Substitutions in a minibinder against a DUF2849 protein

A tryptophan stands out on a helix of the target, a DUF2849 domain-containing protein from Paracoccaceae. It lies beside a methionine and near two isoleucines, with polar residues around the edge. The starting design, a 71-residue minibinder, laid its first two helices against this patch. All structures and binding effects reported here came from prediction, and none was measured.

Target sequence: MSRKFIPGVISANDLREGHVVYMNDAGRWVLRLSDAAYLDDPVIAEMWLSIANAQTDRVVGAYLAPATLGPNGPEPAHFREAFRASGPSIEIPGS

Starting design: SEKEIERALYLLIIMANSPPGKGPFAVLYEMLGGNAERVKNLIKKVAERHDDVSPKDVEKAISIIEELANQ

Each mutant was made from, and compared with, the parent sequence, meaning the best design at that point. Substitutions always refer to the binder.

1. Glu4Lys and Leu11Tyr were made together in the first helix. Glu4 had rested against target Asn53 and hydrogen-bonded to the backbone of Ala54, while Leu11 had lain against target Glu46 and Met47. The mutant was a better predicted binder and became the parent sequence. Lys4 kept only a contact with Ala54, and Tyr11 kept the leucine's partners. Binder Leu12 also reached target Ile51, and binder Pro20 reached Met47. Closer seating may have helped, but neither substitution could be credited alone.

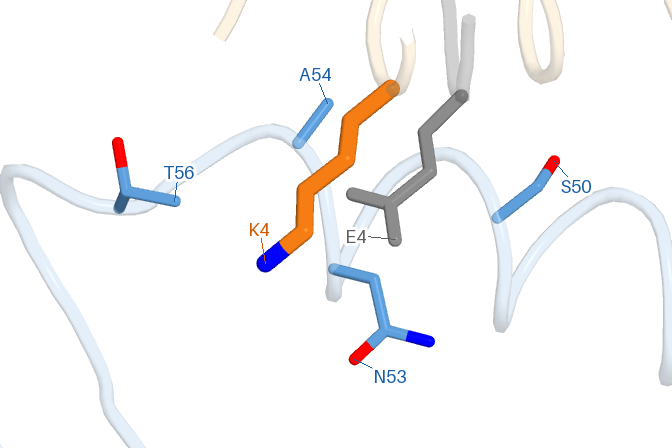
Glu4Lys near target Ser50, Asn53, Ala54 and Thr56, with the old side chain gray, the new one orange and target residues blue. In every panel, a dashed line is a polar contact in that particular model; the text counts only contacts that most of the models share.

2. Gly23Asn added a side chain in the second helix, where the glycine had only grazed target Trp48. This gave a far poorer predicted binder, which was dropped. The mutant could not be placed reliably on the target. Glycine's backbone freedom may have mattered next to binder Pro24, but the contacts offered no explanation.

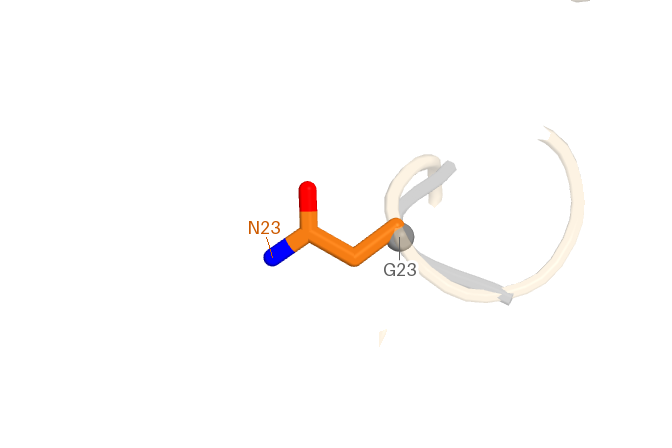
Gly23Asn laid onto the parent's pose, with no target residue close enough to be drawn.

3. Leu12Ala shortened a first-helix side chain that had pressed against target Met47 and Ile51. The result was a better predicted binder, and the substitution was carried forward. Ala12 merely brushed Met47, but binder Leu28 now met Ile51 and binder Pro20 met Trp48. Removing bulk probably let the second helix settle onto the hydrophobic patch.

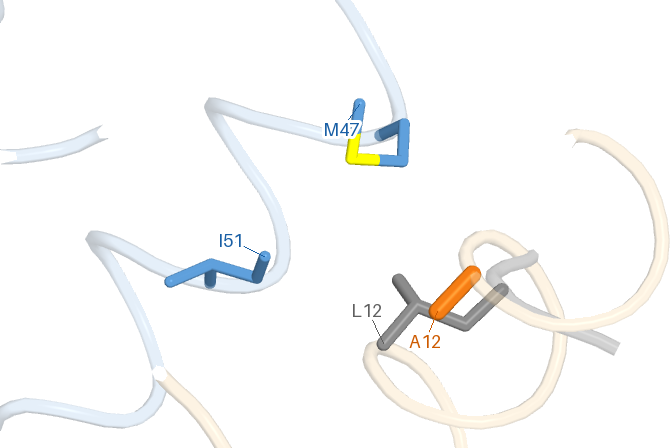
Leu12Ala beside target Met47 and Ile51.

4. Tyr11Lys replaced the ring lying against target Glu46 and Met47 with a flexible, positively charged chain. The mutant was a much poorer predicted binder and was set aside. No dependable binding arrangement emerged. A possible salt bridge to Glu46 was apparently no substitute for a ring or hydrophobic group over the methionine.

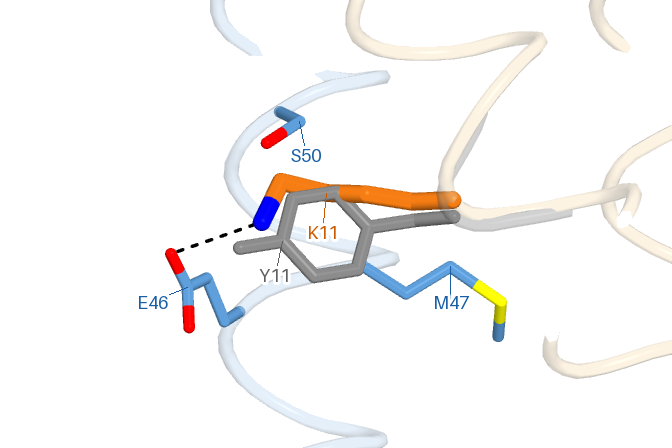
Tyr11Lys with target Glu46, Met47 and Ser50.

5. Ala8Glu was combined with Tyr11Leu. Ala8 had sat against target Ser50 and Ile51, and Tyr11 against Glu46 and Met47. Together they made a far poorer predicted binder, and neither was kept. The model of the complex was uncertain. Leucine had already served at position 11 in the starting design, so suspicion fell on crowding a charged glutamate against Ile51, although this was not tested separately.

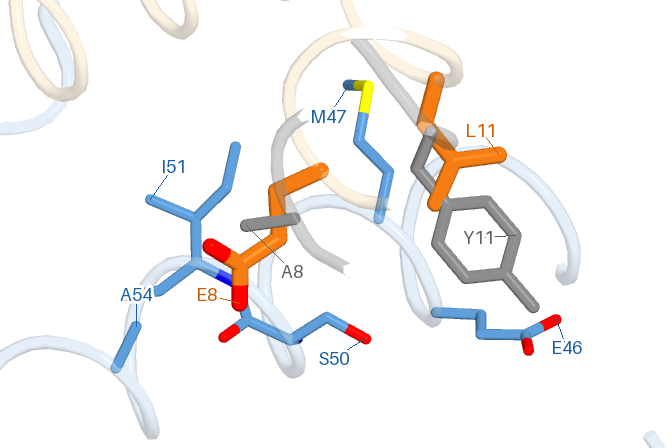
Tyr11Leu and Ala8Glu with target Glu46, Met47, Ser50, Ile51 and Ala54.

6. Tyr11His put a smaller ring in place of the tyrosine that had covered target Glu46 and Met47. A better predicted binder resulted, and it became the parent sequence. His11 retained both partners and added target Ser50. Its compact, partly polar ring plausibly suited a spot where a methionine lies between an acid and a hydroxyl group.

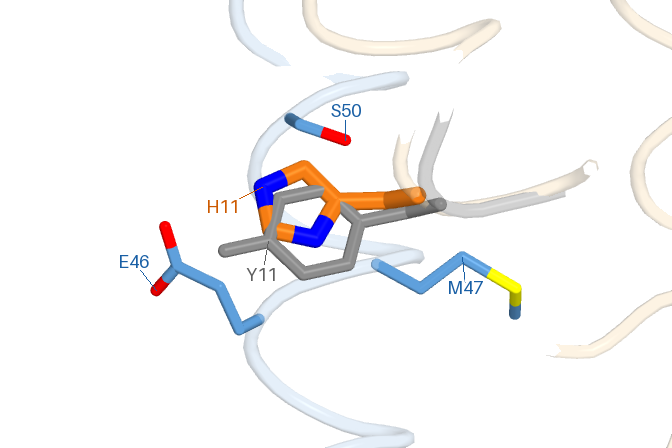
Tyr11His among target Glu46, Met47 and Ser50.

7. Gly23Lys and Pro24Gly changed neighbors in the second helix. Gly23 had scarcely reached target Trp48, whereas Pro24 had lain against both Met47 and Trp48. The pair gave a better predicted binder, and both were carried forward. Lys23 rested on Trp48 and hydrogen-bonded to the backbone of target Asp25, while Gly24 only skimmed Met47, Trp48 and Ile51. Binder Pro20 shifted from Met47 and Trp48 to Ile44. The lysine's long hydrocarbon stem may have covered the tryptophan while glycine allowed a close approach, but their contributions were not separated.

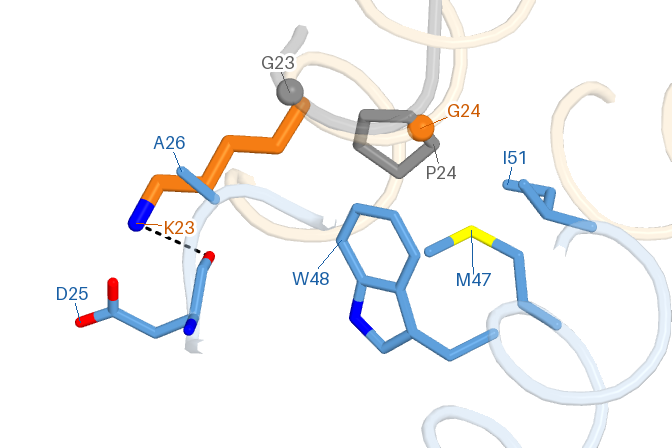
Pro24Gly and Gly23Lys with target Asp25, Ala26, Met47, Trp48 and Ile51.

8. Lys23Asn shortened the residue that had lain on target Trp48 and bonded to the Asp25 backbone. This mutant was a poorer predicted binder, so the lysine stayed. Asn23 made both of the same contacts, which left the loss unexplained by the partners alone. A short amide may cover an indole ring less well, and it lacks a positive charge to complement the nearby aspartate.

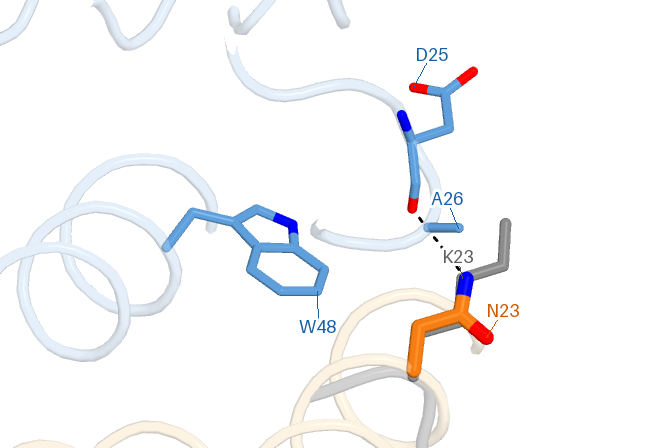
Lys23Asn near target Asp25, Ala26 and Trp48.

9. Gly21Leu placed a branched hydrophobic group in the second helix, where glycine had made only glancing contact with target Met47. It produced a much poorer predicted binder and was discarded. Leu21 did lie against Met47, as did binder Ala12, so the added contact brought no net benefit. The leucine may have crowded the methionine or strained a backbone that favored glycine.

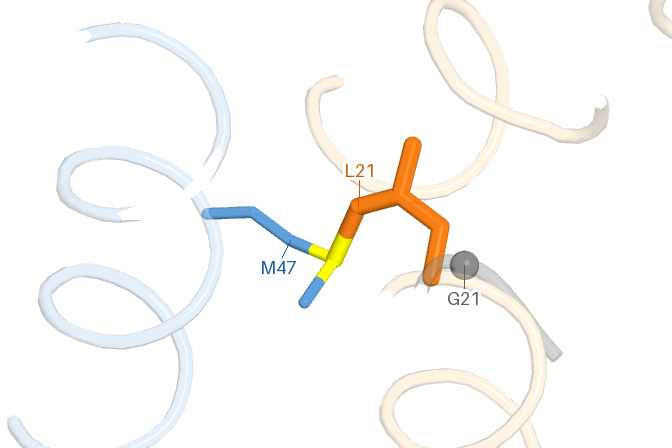
Gly21Leu beside target Met47.

10. His11Tyr was paired with Lys23Asn. His11 had touched target Glu46, Met47 and Ser50, and Lys23 had engaged Trp48 and the Asp25 backbone. The mutant was a far poorer predicted binder and went no further. Asn23 preserved the lysine's contacts, but Tyr11 lay against Val43 and Met47, away from Glu46 and Ser50, and binder Met15 lost Met47. The drop exceeded that for Lys23Asn alone, suggesting again that tyrosine fitted less well than histidine.

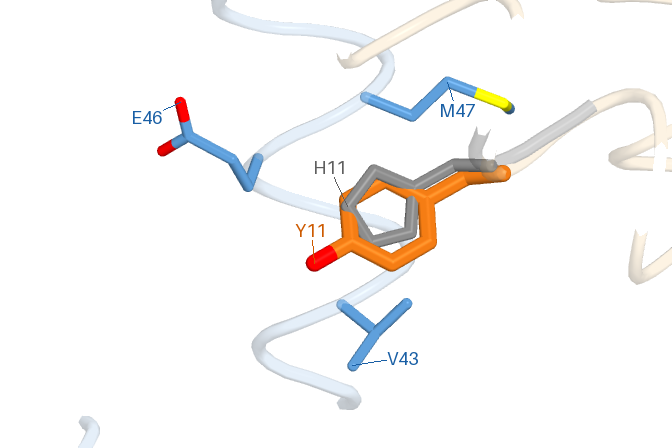
His11Tyr with target Val43, Glu46 and Met47, the old binder laid onto the new pose.

11. Gly24Met introduced a long side chain where glycine had lightly touched target Met47, Trp48 and Ile51. The outcome was a much poorer predicted binder, and Gly24 was retained. Met24 pressed against those same residues, but binder Met15 lost target Val43 and Ile44. Filling this space probably levered the first helix away from one end of the site.

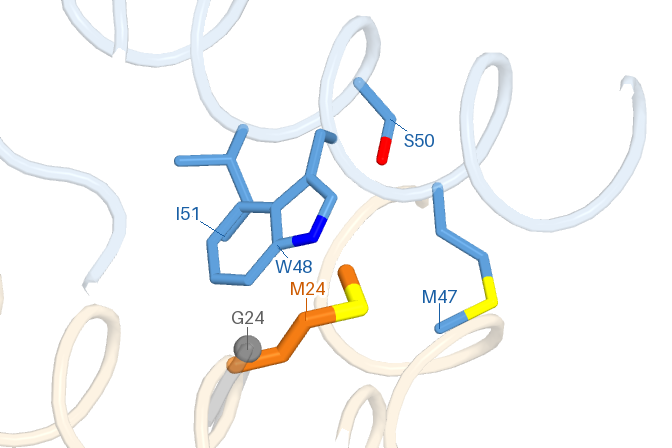
Gly24Met among target Met47, Trp48, Ser50 and Ile51.

12. Met15Val was made along with Lys23Asn. Met15 had spanned target Val43, Ile44 and Met47, while Lys23 had contacted Trp48 and the Asp25 backbone. This too was a far poorer predicted binder, and it was not kept. Val15 no longer reached Met47, Asn23 stayed on Trp48 without the hydrogen bond, and binder Val27 lost target Gly27. Valine's shorter reach and weaker helix preference probably added to the cost of the asparagine.

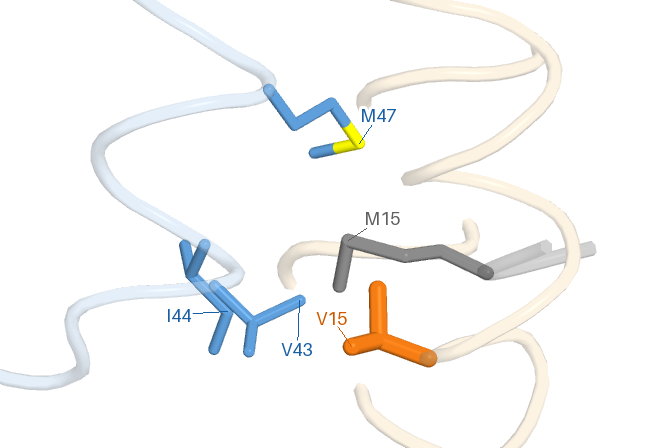
Met15Val with target Val43, Ile44 and Met47.

13. Met31Ser trimmed a second-helix residue that had rested against target Ala54 and Gln55. The change made a much poorer predicted binder and was rejected. Ser31 lost Ala54 and hardly reached Gln55. A long nonpolar side chain seemed necessary to cover this end of the target helix.

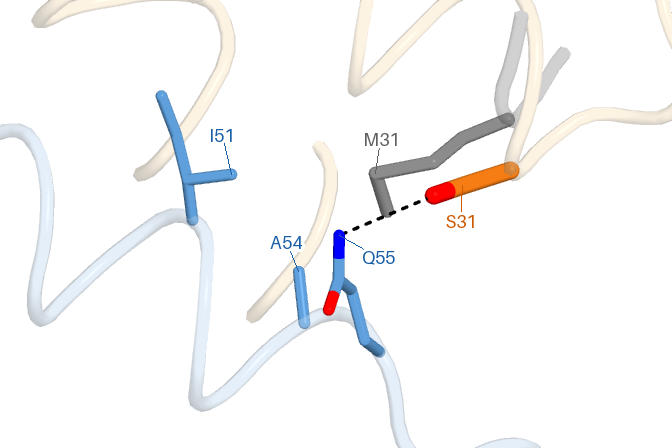
Met31Ser near target Ile51, Ala54 and Gln55.

14. Lys23Tyr exchanged the lysine, with its contact to target Trp48 and hydrogen bond to the Asp25 backbone, for an aromatic ring. The mutant was a comparable predicted binder, and the parent sequence stayed as it was. Tyr23 lay against Trp48 and target Ala26 without the hydrogen bond. Neither that bond nor the charge appeared essential, provided a large side chain covered the tryptophan.

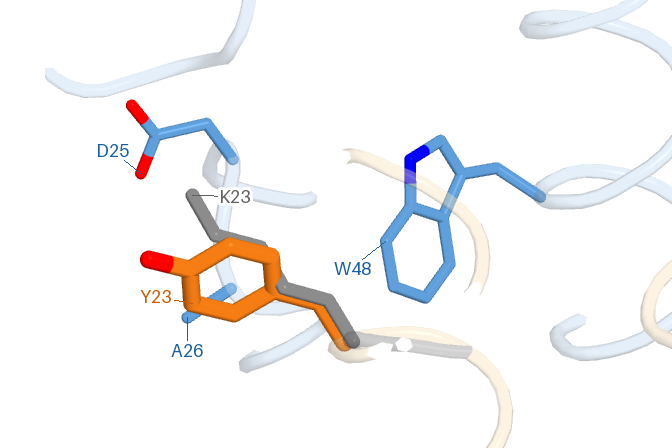
Lys23Tyr beside target Asp25, Ala26 and Trp48.

15. Ala8Met enlarged the small residue seated against target Ser50 and Ile51. It yielded a far poorer predicted binder and was dropped. No trustworthy model of the complex was obtained. Since methionine is uncharged and comfortable in helices, a lack of room was the likeliest cause.

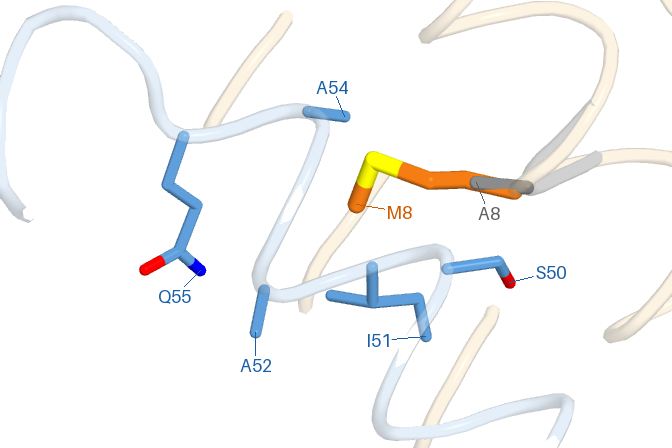
Ala8Met laid onto the parent's pose, with target Ser50, Ile51, Ala52, Ala54 and Gln55.

16. Arg7Ala and Leu28Ile altered one residue in each contacting helix. Arg7 had formed a salt bridge with target Glu46, and Leu28 had leaned on Ile51. The mutant was a much poorer predicted binder, and both original residues stayed. Its position on the target was uncertain. Alanine could not form the salt bridge, and isoleucine's branching near the backbone may have disturbed the fit, so either could have been responsible.

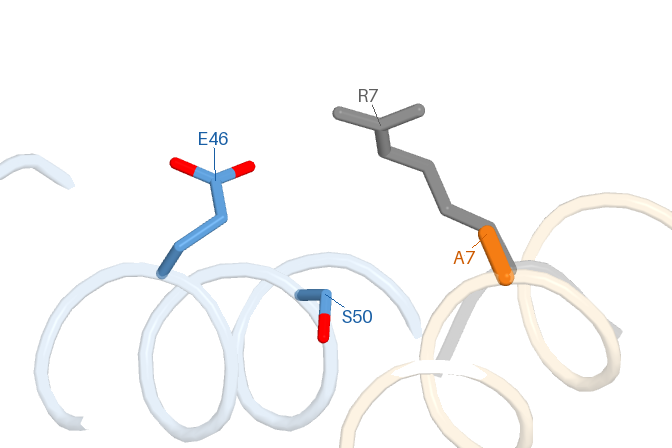
Arg7Ala laid onto the parent's pose, with target Glu46 and Ser50.

17. Arg7Phe and Ala8Val changed adjacent residues, the arginine paired with target Glu46 and the alanine tucked against Ser50 and Ile51. They gave a far poorer predicted binder, which was set aside. The binder found no well-defined placement. Phenylalanine offered the glutamate no countercharge and valine added bulk in a tight spot, but the two effects could not be told apart.

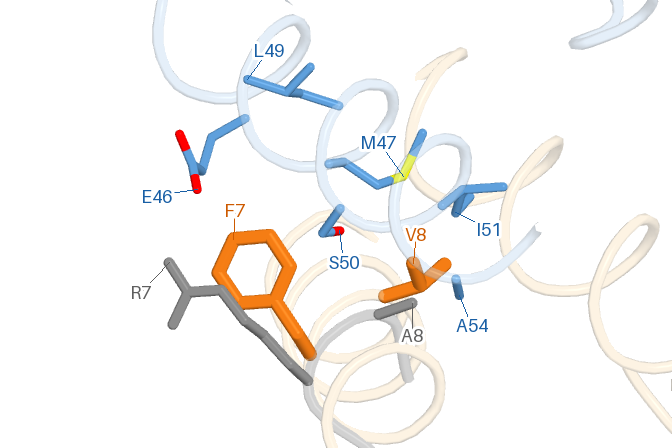
Arg7Phe and Ala8Val laid onto the parent's pose, with target Glu46, Met47, Ser50, Ile51 and Ala54.

18. Ala8Leu and Gly24Ser enlarged two small residues. Ala8 had contacted target Ser50 and Ile51, and Gly24 had grazed Met47, Trp48 and Ile51. The combination was a much poorer predicted binder and was not carried forward. The bound arrangement was unreliable. Crowding was plausible, since methionine had been costly at each position, though serine's own effect remained unknown.

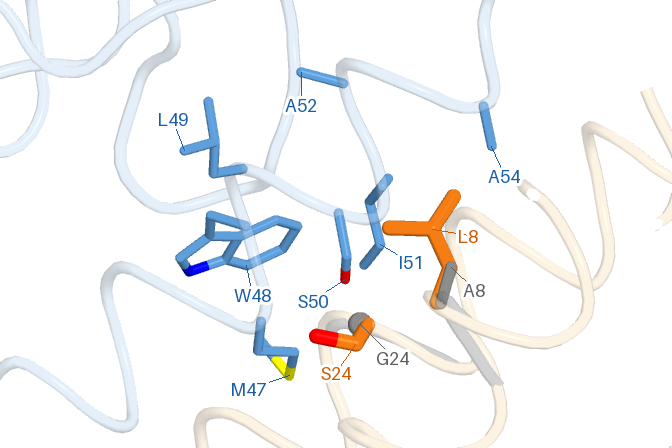
Ala8Leu and Gly24Ser laid onto the parent's pose, with target Met47, Trp48, Ser50, Ile51 and Ala54.

The best design overall was mutant 7, which differed from the start by Glu4Lys, Leu11His, Leu12Ala, Gly23Lys and Pro24Gly. It was a far better predicted binder than the starting design, and its interface was modelled with confidence.

Final design: SEKKIERALYHAIIMANSPPGKKGFAVLYEMLGGNAERVKNLIKKVAERHDDVSPKDVEKAISIIEELANQ

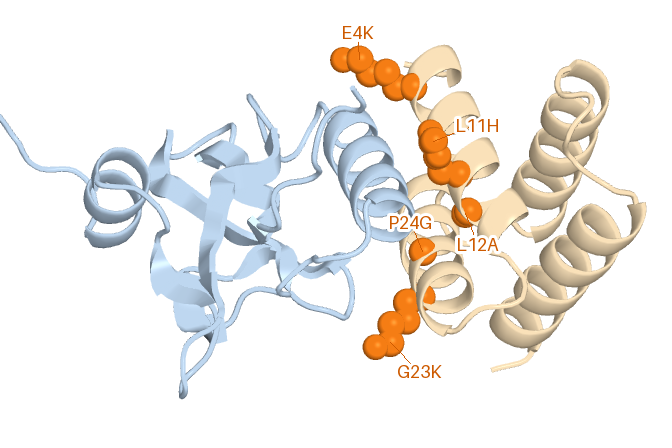
The final complex, with the target pale blue, the binder pale orange and side chains that differ from the start as orange spheres.

For this target, the predictions favored two helices seated closely over Met47, Trp48 and Ile51, with small binder residues at the points of nearest approach: alanine at 8 and 12, and glycine at 21 and 24. Enlarging positions 8, 21 or 24 was unfavorable, even when it created new hydrophobic contacts.

Around those small residues, the favored binder had histidine at 11, against target Glu46, Met47 and Ser50, and lysine or tyrosine at 23, over Trp48. Methionines covered the two ends, position 15 on Val43, Ile44 and Met47, and position 31 on Ala54 and Gln55. Binder Lys4, Pro20, Val27 and Leu28 completed the contact surface, and Arg7 paired with target Glu46, although the individual worth of these five was not established. Besides crowding, the predictions argued against lysine at 11, asparagine at 23, serine at 31 and, less certainly, shortening Met15 or giving up the Arg7 salt bridge.